User: A leucine sits exposed on a helix of my target, an AraC family transcriptional regulator from Pseudomonadota, and an antibody Fv is modelled over it.

The target sequence: MLRVARALIDDPADARAIDAWAALACVSERTLSRRFVEETGFSFRVWRQRAKLMRALEMLAEGQAVTTIALDLGYATASGFIALFRRTFGEPPAAYRADVIDAGRVDP

The starting Fv: VH: QVQLQQSGPRLVRPSQTLSLTCAISGDSVSNSSALWSWIRQSPSRGLEWLGRTLAKSRYGNKYAVSVESRITVNPDTSRNQFTLQLNSVTPEDTALYYCARLRNTGDSMIGFDYWGQGTLVTVSS VL: QSALTQPASVSGSPGQSITISCTGTSSDVGRLRYIHWYQQHPDKAPKVLLYEASKRASGVSSRFSGSKSGNTASLTISGLQAEDQADYHCQSYRSNSRGVFGGGTKLTVL

In silico complex, binder last:
Amino acid sequence: MLRVARALIDDPADARAIDAWAALACVSERTLSRRFVEETGFSFRVWRQRAKLMRALEMLAEGQAVTTIALDLGYATASGFIALFRRTFGEPPAAYRADVIDAGRVDP
Amino acid sequence: QVQLQQSGPRLVRPSQTLSLTCAISGDSVSNSSALWSWIRQSPSRGLEWLGRTLAKSRYGNKYAVSVESRITVNPDTSRNQFTLQLNSVTPEDTALYYCARLRNTGDSMIGFDYWGQGTLVTVSS
Amino acid sequence: QSALTQPASVSGSPGQSITISCTGTSSDVGRLRYIHWYQQHPDKAPKVLLYEASKRASGVSSRFSGSKSGNTASLTISGLQAEDQADYHCQSYRSNSRGVFGGGTKLTVL
């Protein structure tokens, strides 16, 4: 199960459903779901969401536009992405981008 | 005032690589609000999005599934241009090729607001 | 088949209103996230008319309007004029941000 968790971190845009990942891991979908929680502390769906949001932080640090990030990571709308990002990190994506670029002198 | 000027060959032999260049004036290829894109048009398939690049991004390149094994789009910041390379062409790659800018303004996707003049590429023996 | 379906042609007389549809045909296109419309005259590159279903691009006449309901978007041209004779394309994004165009609609002004 750590292989699936790492694969999602490495490519958060991978849209394969849990049944496709279970087949690759040679287990049932129910077994993958159970072991995933036991080994990572998060459900498959929550882990994928975290992987996408972690990637969003990197893309924001590069100066990318919020709508581009939301679309690239497979969110239905920019508004939905913004709301989720704010709930998760305590600030909107645009504010985070401004803070990181100012503090880190990241060349946009 | 943005202008996109295309250049490249108009005839390519099967199995060779098609290479086109799009020179940008009035904007920078490094503009993080722009996705520099290639689109082609043929009578049989209409407009077909091929791919795009976002310069200076590790995750900036995206390609259409139909061509992703054969296509590369590269920015060239020193010449303020971007290129298309399409490997192993067949007669089915015969089309009018456009470069275009996909414009993004904060929370809005404007679409392809500036287009090159088009280059008709024929793939034939 | 394109993931976005448009009628191949529509026609109308000067002064009439016409509507061109664009329907998403796969789950990957979803509910037409960020649907755009382009006008293309013969031997010219496309020009963006509407973005995000209903917003007019700079310089576009208010005769062009758009709407979206479910998996179908509509472009309406009111007060049809001879210069409106062109091809019209809808465009959207797959769930992974890959672009996709509809098959195009040829508008004939009678």

How should I read this complex?

Reply: That leucine is Leu71. Target residues have no prefix, while H: and L: mark the antibody's heavy and light chains, each numbered sequentially. All structures and binding effects here are predictions, and experiments might show otherwise.

User: The first step combines H:Lys56Arg, H:Tyr59Trp and L:Tyr93Glu. H:Lys56 grazes Glu62, H:Tyr59 rests on Arg55 and hydrogen-bonds to Glu58, and L:Tyr93 lies against Leu71. What happens?

Reply: The modelled interface deteriorates, and no reliable pose emerges. A charge beside the greasy Leu71 may be costly, but the three effects cannot be separated.

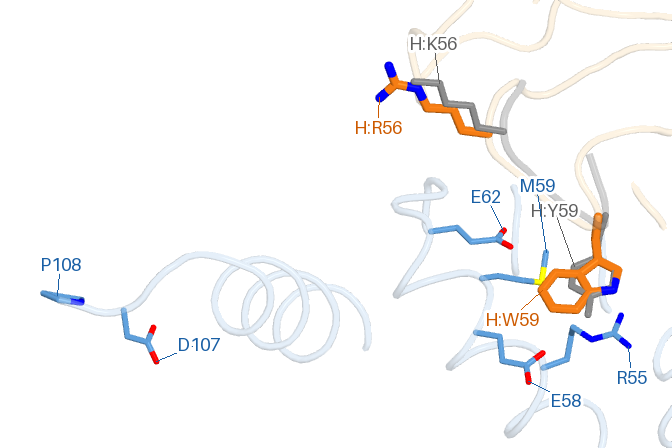
H:Tyr59Trp and H:Lys56Arg near Arg55, Glu58 and Glu62, with old side chains gray, new ones orange and target residues blue. Only one of the repeated predictions is pictured each time, with dashes for its possible hydrogen bonds; some don't hold up in repeat predictions, and the text doesn't count them.

User: What about L:Ser97Asn in CDR-L3? The serine touches Leu71 and Asp72, hydrogen-bonding to the latter.

Reply: Predicted stability is essentially unchanged, so the start remains the current lead. Asparagine makes the same contacts, though L:Arg33 loses its bond to the Tyr75 backbone and L:Tyr93 leaves Leu71.

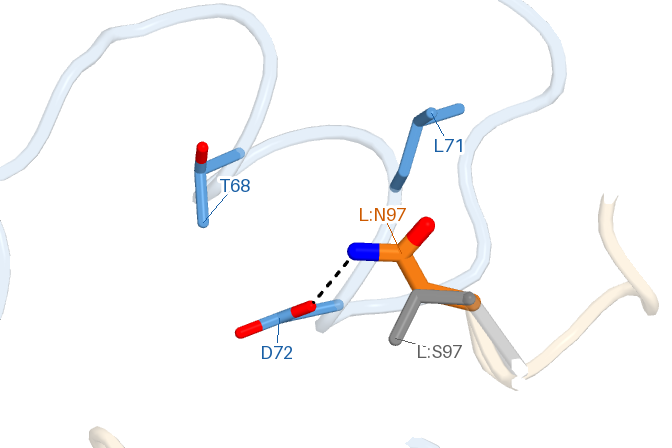
L:Ser97Asn beside Leu71 and Asp72.

User: Its neighbour has no lasting contact with the target. How does L:Asn96Leu fare?

Reply: It is predicted to destabilize the complex severely, leaving the pose uncertain. Contacts don't explain this; perhaps asparagine supports the loop's shape.

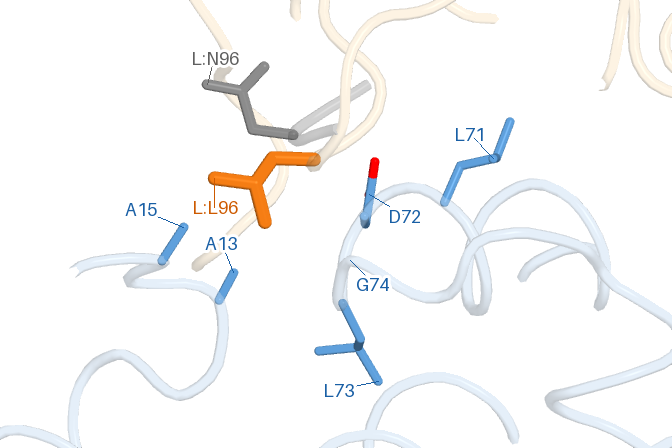
L:Asn96Leu near Ala13, Ala15 and Gly74.

User: And H:Tyr59Ile, replacing the CDR-H2 ring that meets Arg55 and Glu58?

Reply: The modelled interface deteriorates, with no dependable pose. Isoleucine has neither a flat face for the arginine nor a hydroxyl for the glutamate, which probably matters.

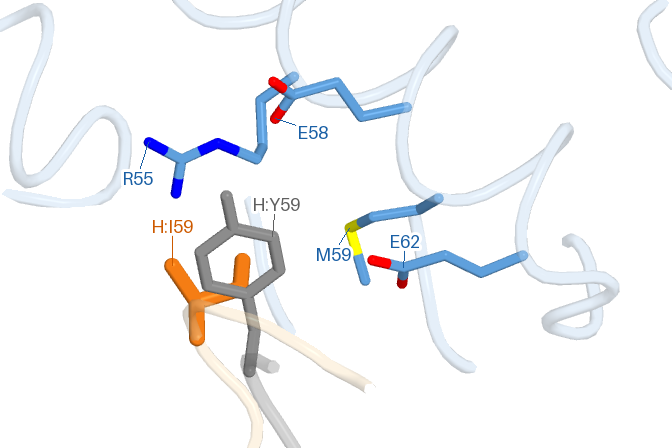
H:Tyr59Ile beside Arg55 and Glu58.

User: L:Ser97Gly removes the side chain that touches Leu71 and bonds to Asp72. What follows?

Reply: This swap is predicted to stabilize the complex and joins the current lead. Glycine only brushes those residues, but L:Ser95 gains a backbone-to-backbone hydrogen bond with Gly74. Glycine's flexibility may let the loop settle, apparently outweighing the loss of the H:Ser32 bond to Gly63, the H:Arg58 salt bridge with Glu58 and the H:Asn104 contact with Ala65.

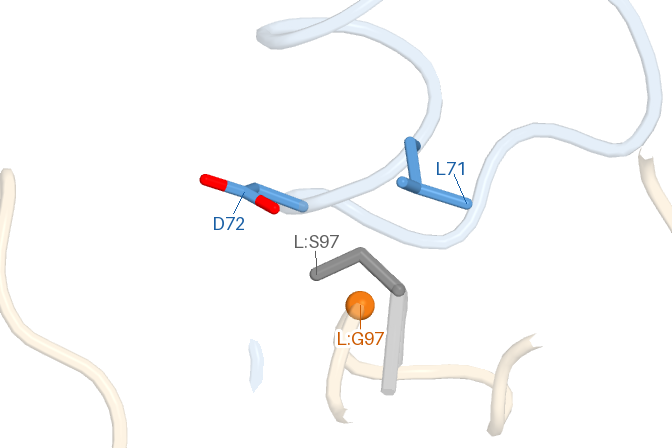
L:Ser97Gly next to Leu71 and Asp72.

User: In CDR-H3, H:Met109 leans on Leu71. What does H:Met109Ile do?

Reply: The modelled interface improves, and the swap is carried forward. Isoleucine contacts both Thr67 and Leu71, while L:Tyr34 gains a hydrogen bond to the Tyr75 backbone. A stiffer, branched side chain probably fits this helix face more snugly.

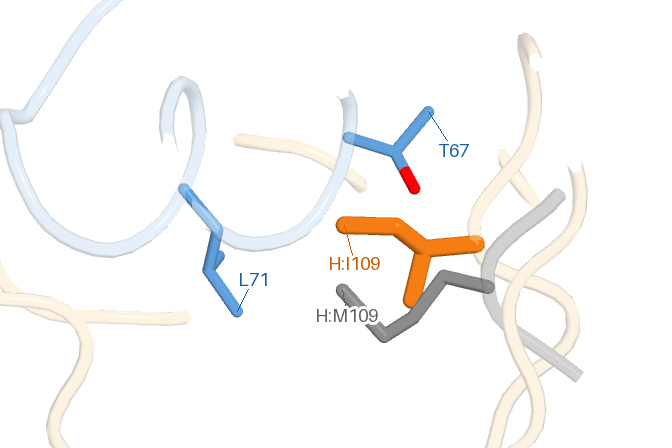
H:Met109Ile with Thr67 and Leu71.

User: Now take H:Tyr59Arg with the reversions H:Ile109Met and L:Gly97Ser. The tyrosine engages Arg55 and Glu58, the isoleucine covers Thr67 and Leu71, and the glycine skims Leu71 and Asp72.

Reply: Together they are predicted to destabilize the complex greatly. H:Arg59 still touches Arg55, but brings like charges together and lacks the Glu58 bond. Methionine reaches only Thr67, and serine regains its old contacts. Repulsion plausibly adds to the cost of undoing two favourable swaps.

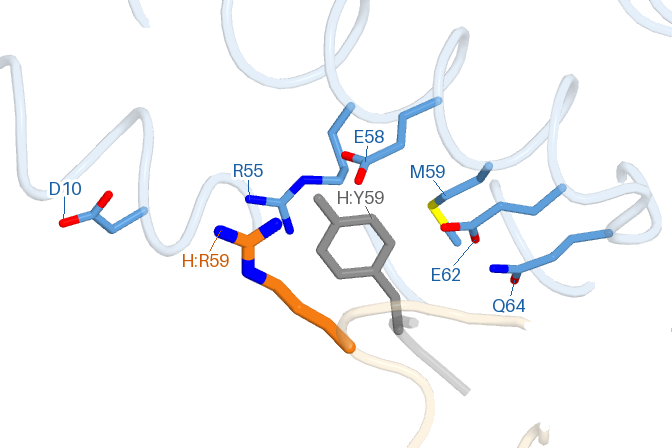
H:Tyr59Arg near Arg55 and Glu58.

User: What of H:Tyr59Phe, H:Asn104His and L:Tyr93Leu? The old residues bond to Glu58, bond to Thr68 and touch Leu71, respectively.

Reply: The modelled interface deteriorates sharply, and the antibody cannot be placed with confidence. Phenylalanine lacks the bonding hydroxyl, histidine is bulkier than asparagine, and leucine is shorter than tyrosine. Any of these could contribute.

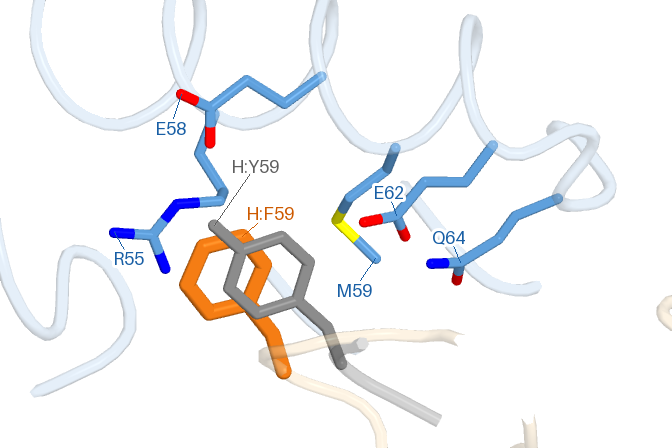
H:Tyr59Phe among Arg55, Glu58 and Glu62.

User: Next come H:Tyr59Gly, H:Ile109Ala and L:Arg33Lys. The tyrosine lies on Arg55 and Glu58, the isoleucine on Thr67 and Leu71, and the CDR-L1 arginine now bonds to the Gly74 backbone.

Reply: This step is predicted to destabilize the complex. Glycine makes no persistent contact, alanine hardly reaches Thr67, and lysine just grazes Ala76. L:Ser95 also loses its Gly74 bond. New hydrogen bonds elsewhere, including H:Ser57 to Arg55, seem insufficient to compensate.

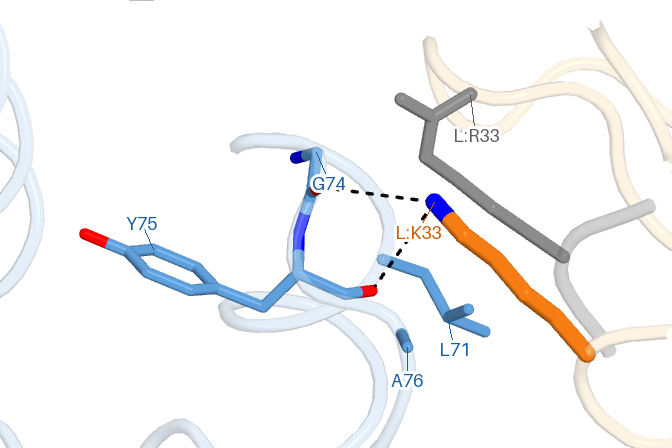
L:Arg33Lys near Gly74, Tyr75 and Ala76.

User: How about H:Leu54Arg, L:Arg33Ser and L:Gly97Tyr? The leucine sits against Gln64, the arginine bonds to Gly74, and the glycine lightly touches Leu71 and Asp72.

Reply: The modelled interface deteriorates badly, without a trustworthy pose. Tyrosine may crowd a spot where glycine fits, and serine is probably too short to reach Gly74, but no swap is isolated here.

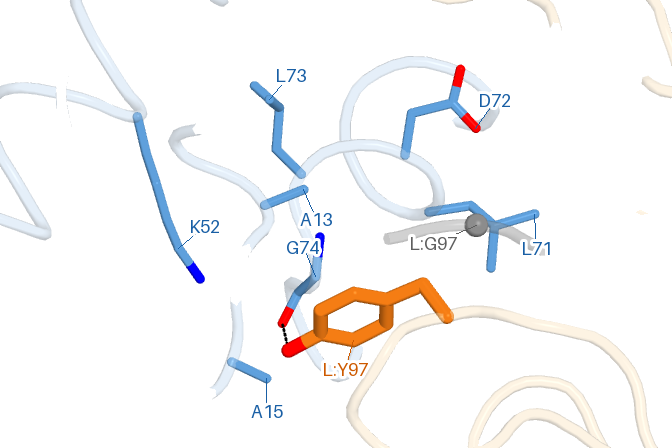
L:Gly97Tyr near Leu71, Asp72 and Leu73.

User: What does H:Tyr59Gly do alone, taking the ring away from Arg55 and Glu58?

Reply: It is predicted to destabilize the complex. Glycine has no steady hold on the target. H:Ser57 trades its Gln64 bond for one to Arg55, and H:Arg58 bonds to Arg55 through its backbone while bringing its own positive charge close. The neighbours apparently cannot replace the tyrosine.

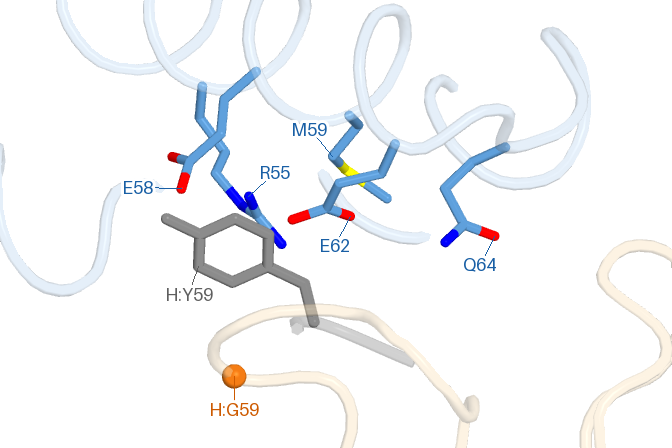
H:Tyr59Gly beside Arg55, Glu58 and Gln64.

User: Consider L:Tyr34Leu, L:Tyr93Met and L:Ser95Leu. Both tyrosines touch Leu71, L:Tyr34 also meets Thr77 and the Tyr75 backbone, and the serine's backbone bonds to Gly74.

Reply: The modelled interface deteriorates greatly, leaving no credible pose to inspect. Removing both rings around Leu71 is a plausible cause, though L:Leu95 could also disturb its loop.

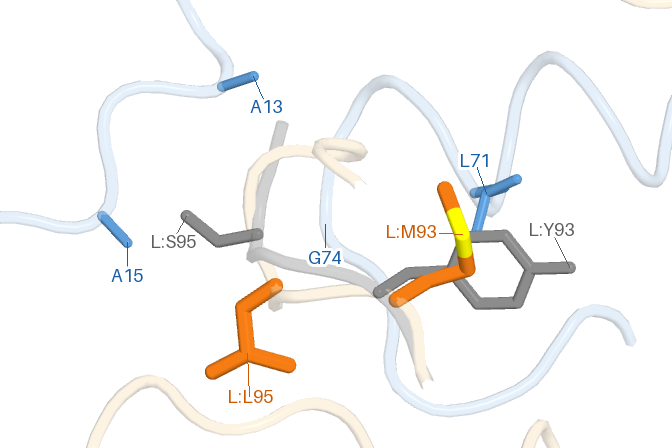
L:Ser95Leu and L:Tyr93Met near Leu71 and Gly74.

User: H:Asp107 makes only glancing contact with Thr67 and Ala78. Does H:Asp107Asn matter?

Reply: The modelled interface holds about level, and the current lead keeps aspartate. Asparagine touches the same residues just as lightly, suggesting that the charge contributes little.

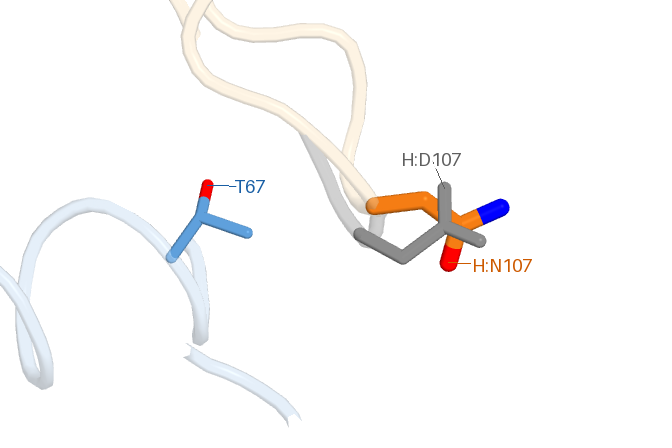
H:Asp107Asn beside Thr67.

User: What about H:Asn31Ser, H:Gly106Asp and L:Tyr34Phe? The asparagine has no stable contact and the glycine grazes Thr67. The tyrosine touches Leu71 and Thr77 and bonds to the Tyr75 backbone.

Reply: The trio is predicted to stabilize the complex and enters the current lead. H:Asp106 forms a salt bridge with Arg97, rests against Val66 and hydrogen-bonds to its backbone, while H:Thr105 gains a backbone bond with Thr67. L:Phe34 gives up the Tyr75 bond but contacts Leu71, Ala76 and Thr77, and H:Ser31 stays unengaged. The aspartate's pairing looks the likeliest cause, though no variant tests it alone.

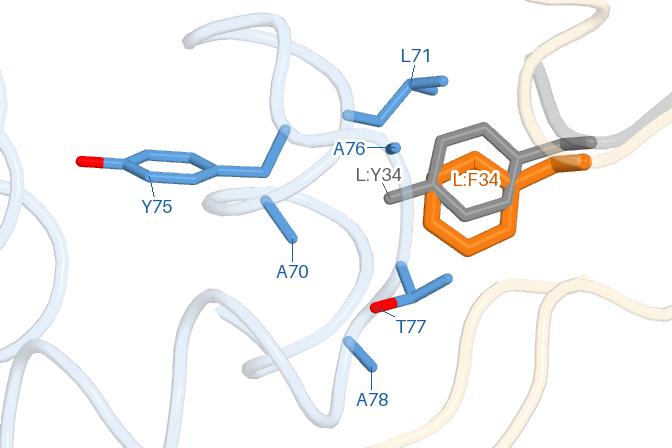
L:Tyr34Phe among Leu71, Ala76 and Thr77.

User: And H:Leu54Phe, H:Ser57Leu and H:Ile109Val? The leucine touches Gln64, the serine bonds to Glu62, and the isoleucine spans Thr67 and Leu71.

Reply: Here the modelled interface deteriorates. Phenylalanine keeps the Gln64 contact, but H:Leu57 loses the Glu62 bond, valine misses Leu71, and the H:Arg58 salt bridge with Glu58, present again in the current lead, disappears. Polar and hydrophobic losses may share the blame.

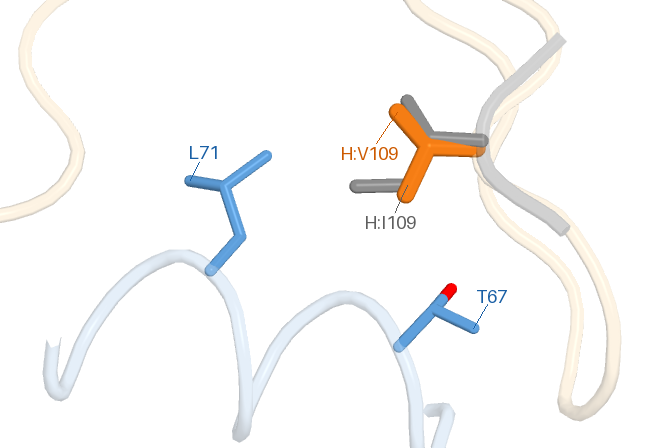
H:Ile109Val with Thr67 and Leu71.

User: Which design comes out best overall?

Reply: The one carrying H:Asn31Ser, H:Gly106Asp, H:Met109Ile, L:Tyr34Phe and L:Ser97Gly, which together are predicted to stabilize the complex greatly relative to the start.

Its sequence: VH: QVQLQQSGPRLVRPSQTLSLTCAISGDSVSSSSALWSWIRQSPSRGLEWLGRTLAKSRYGNKYAVSVESRITVNPDTSRNQFTLQLNSVTPEDTALYYCARLRNTDDSIIGFDYWGQGTLVTVSS VL: QSALTQPASVSGSPGQSITISCTGTSSDVGRLRFIHWYQQHPDKAPKVLLYEASKRASGVSSRFSGSKSGNTASLTISGLQAEDQADYHCQSYRSNGRGVFGGGTKLTVL

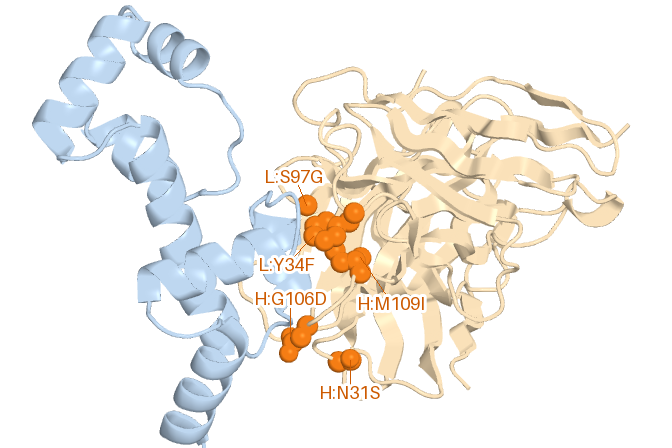
The whole final complex, with the target pale blue, the binder pale orange and side chains that differ from the start as orange spheres.

User: So what does this target want from a binder?

Reply: The predictions favour hydrophobic cover for Leu71, supplied by the branched H:Ile109 and the rings of L:Phe34 and L:Tyr93. Beside it they prefer the minimal L:Gly97, with L:Ser95 and L:Arg33 bonding to the Gly74 backbone. They also favour keeping L:Asn96, which ends up against Ala13.

Around that patch, the best model matches the target's polar groups. H:Tyr59 offers a ring to Arg55 and a hydroxyl to Glu58, H:Ser57 bonds to Glu62, and H:Asn104 bonds to Thr68. Salt bridges join H:Arg52 to Asp72, H:Arg58 to Glu58 and H:Asp106 to Arg97.

The predictions argue most directly against leucine in place of L:Asn96, and against isoleucine or glycine in place of H:Tyr59. Less certainly, since those swaps come in groups, they discourage positive charge beside Arg55, a large ring in place of L:Gly97, and smaller or charged side chains around Leu71.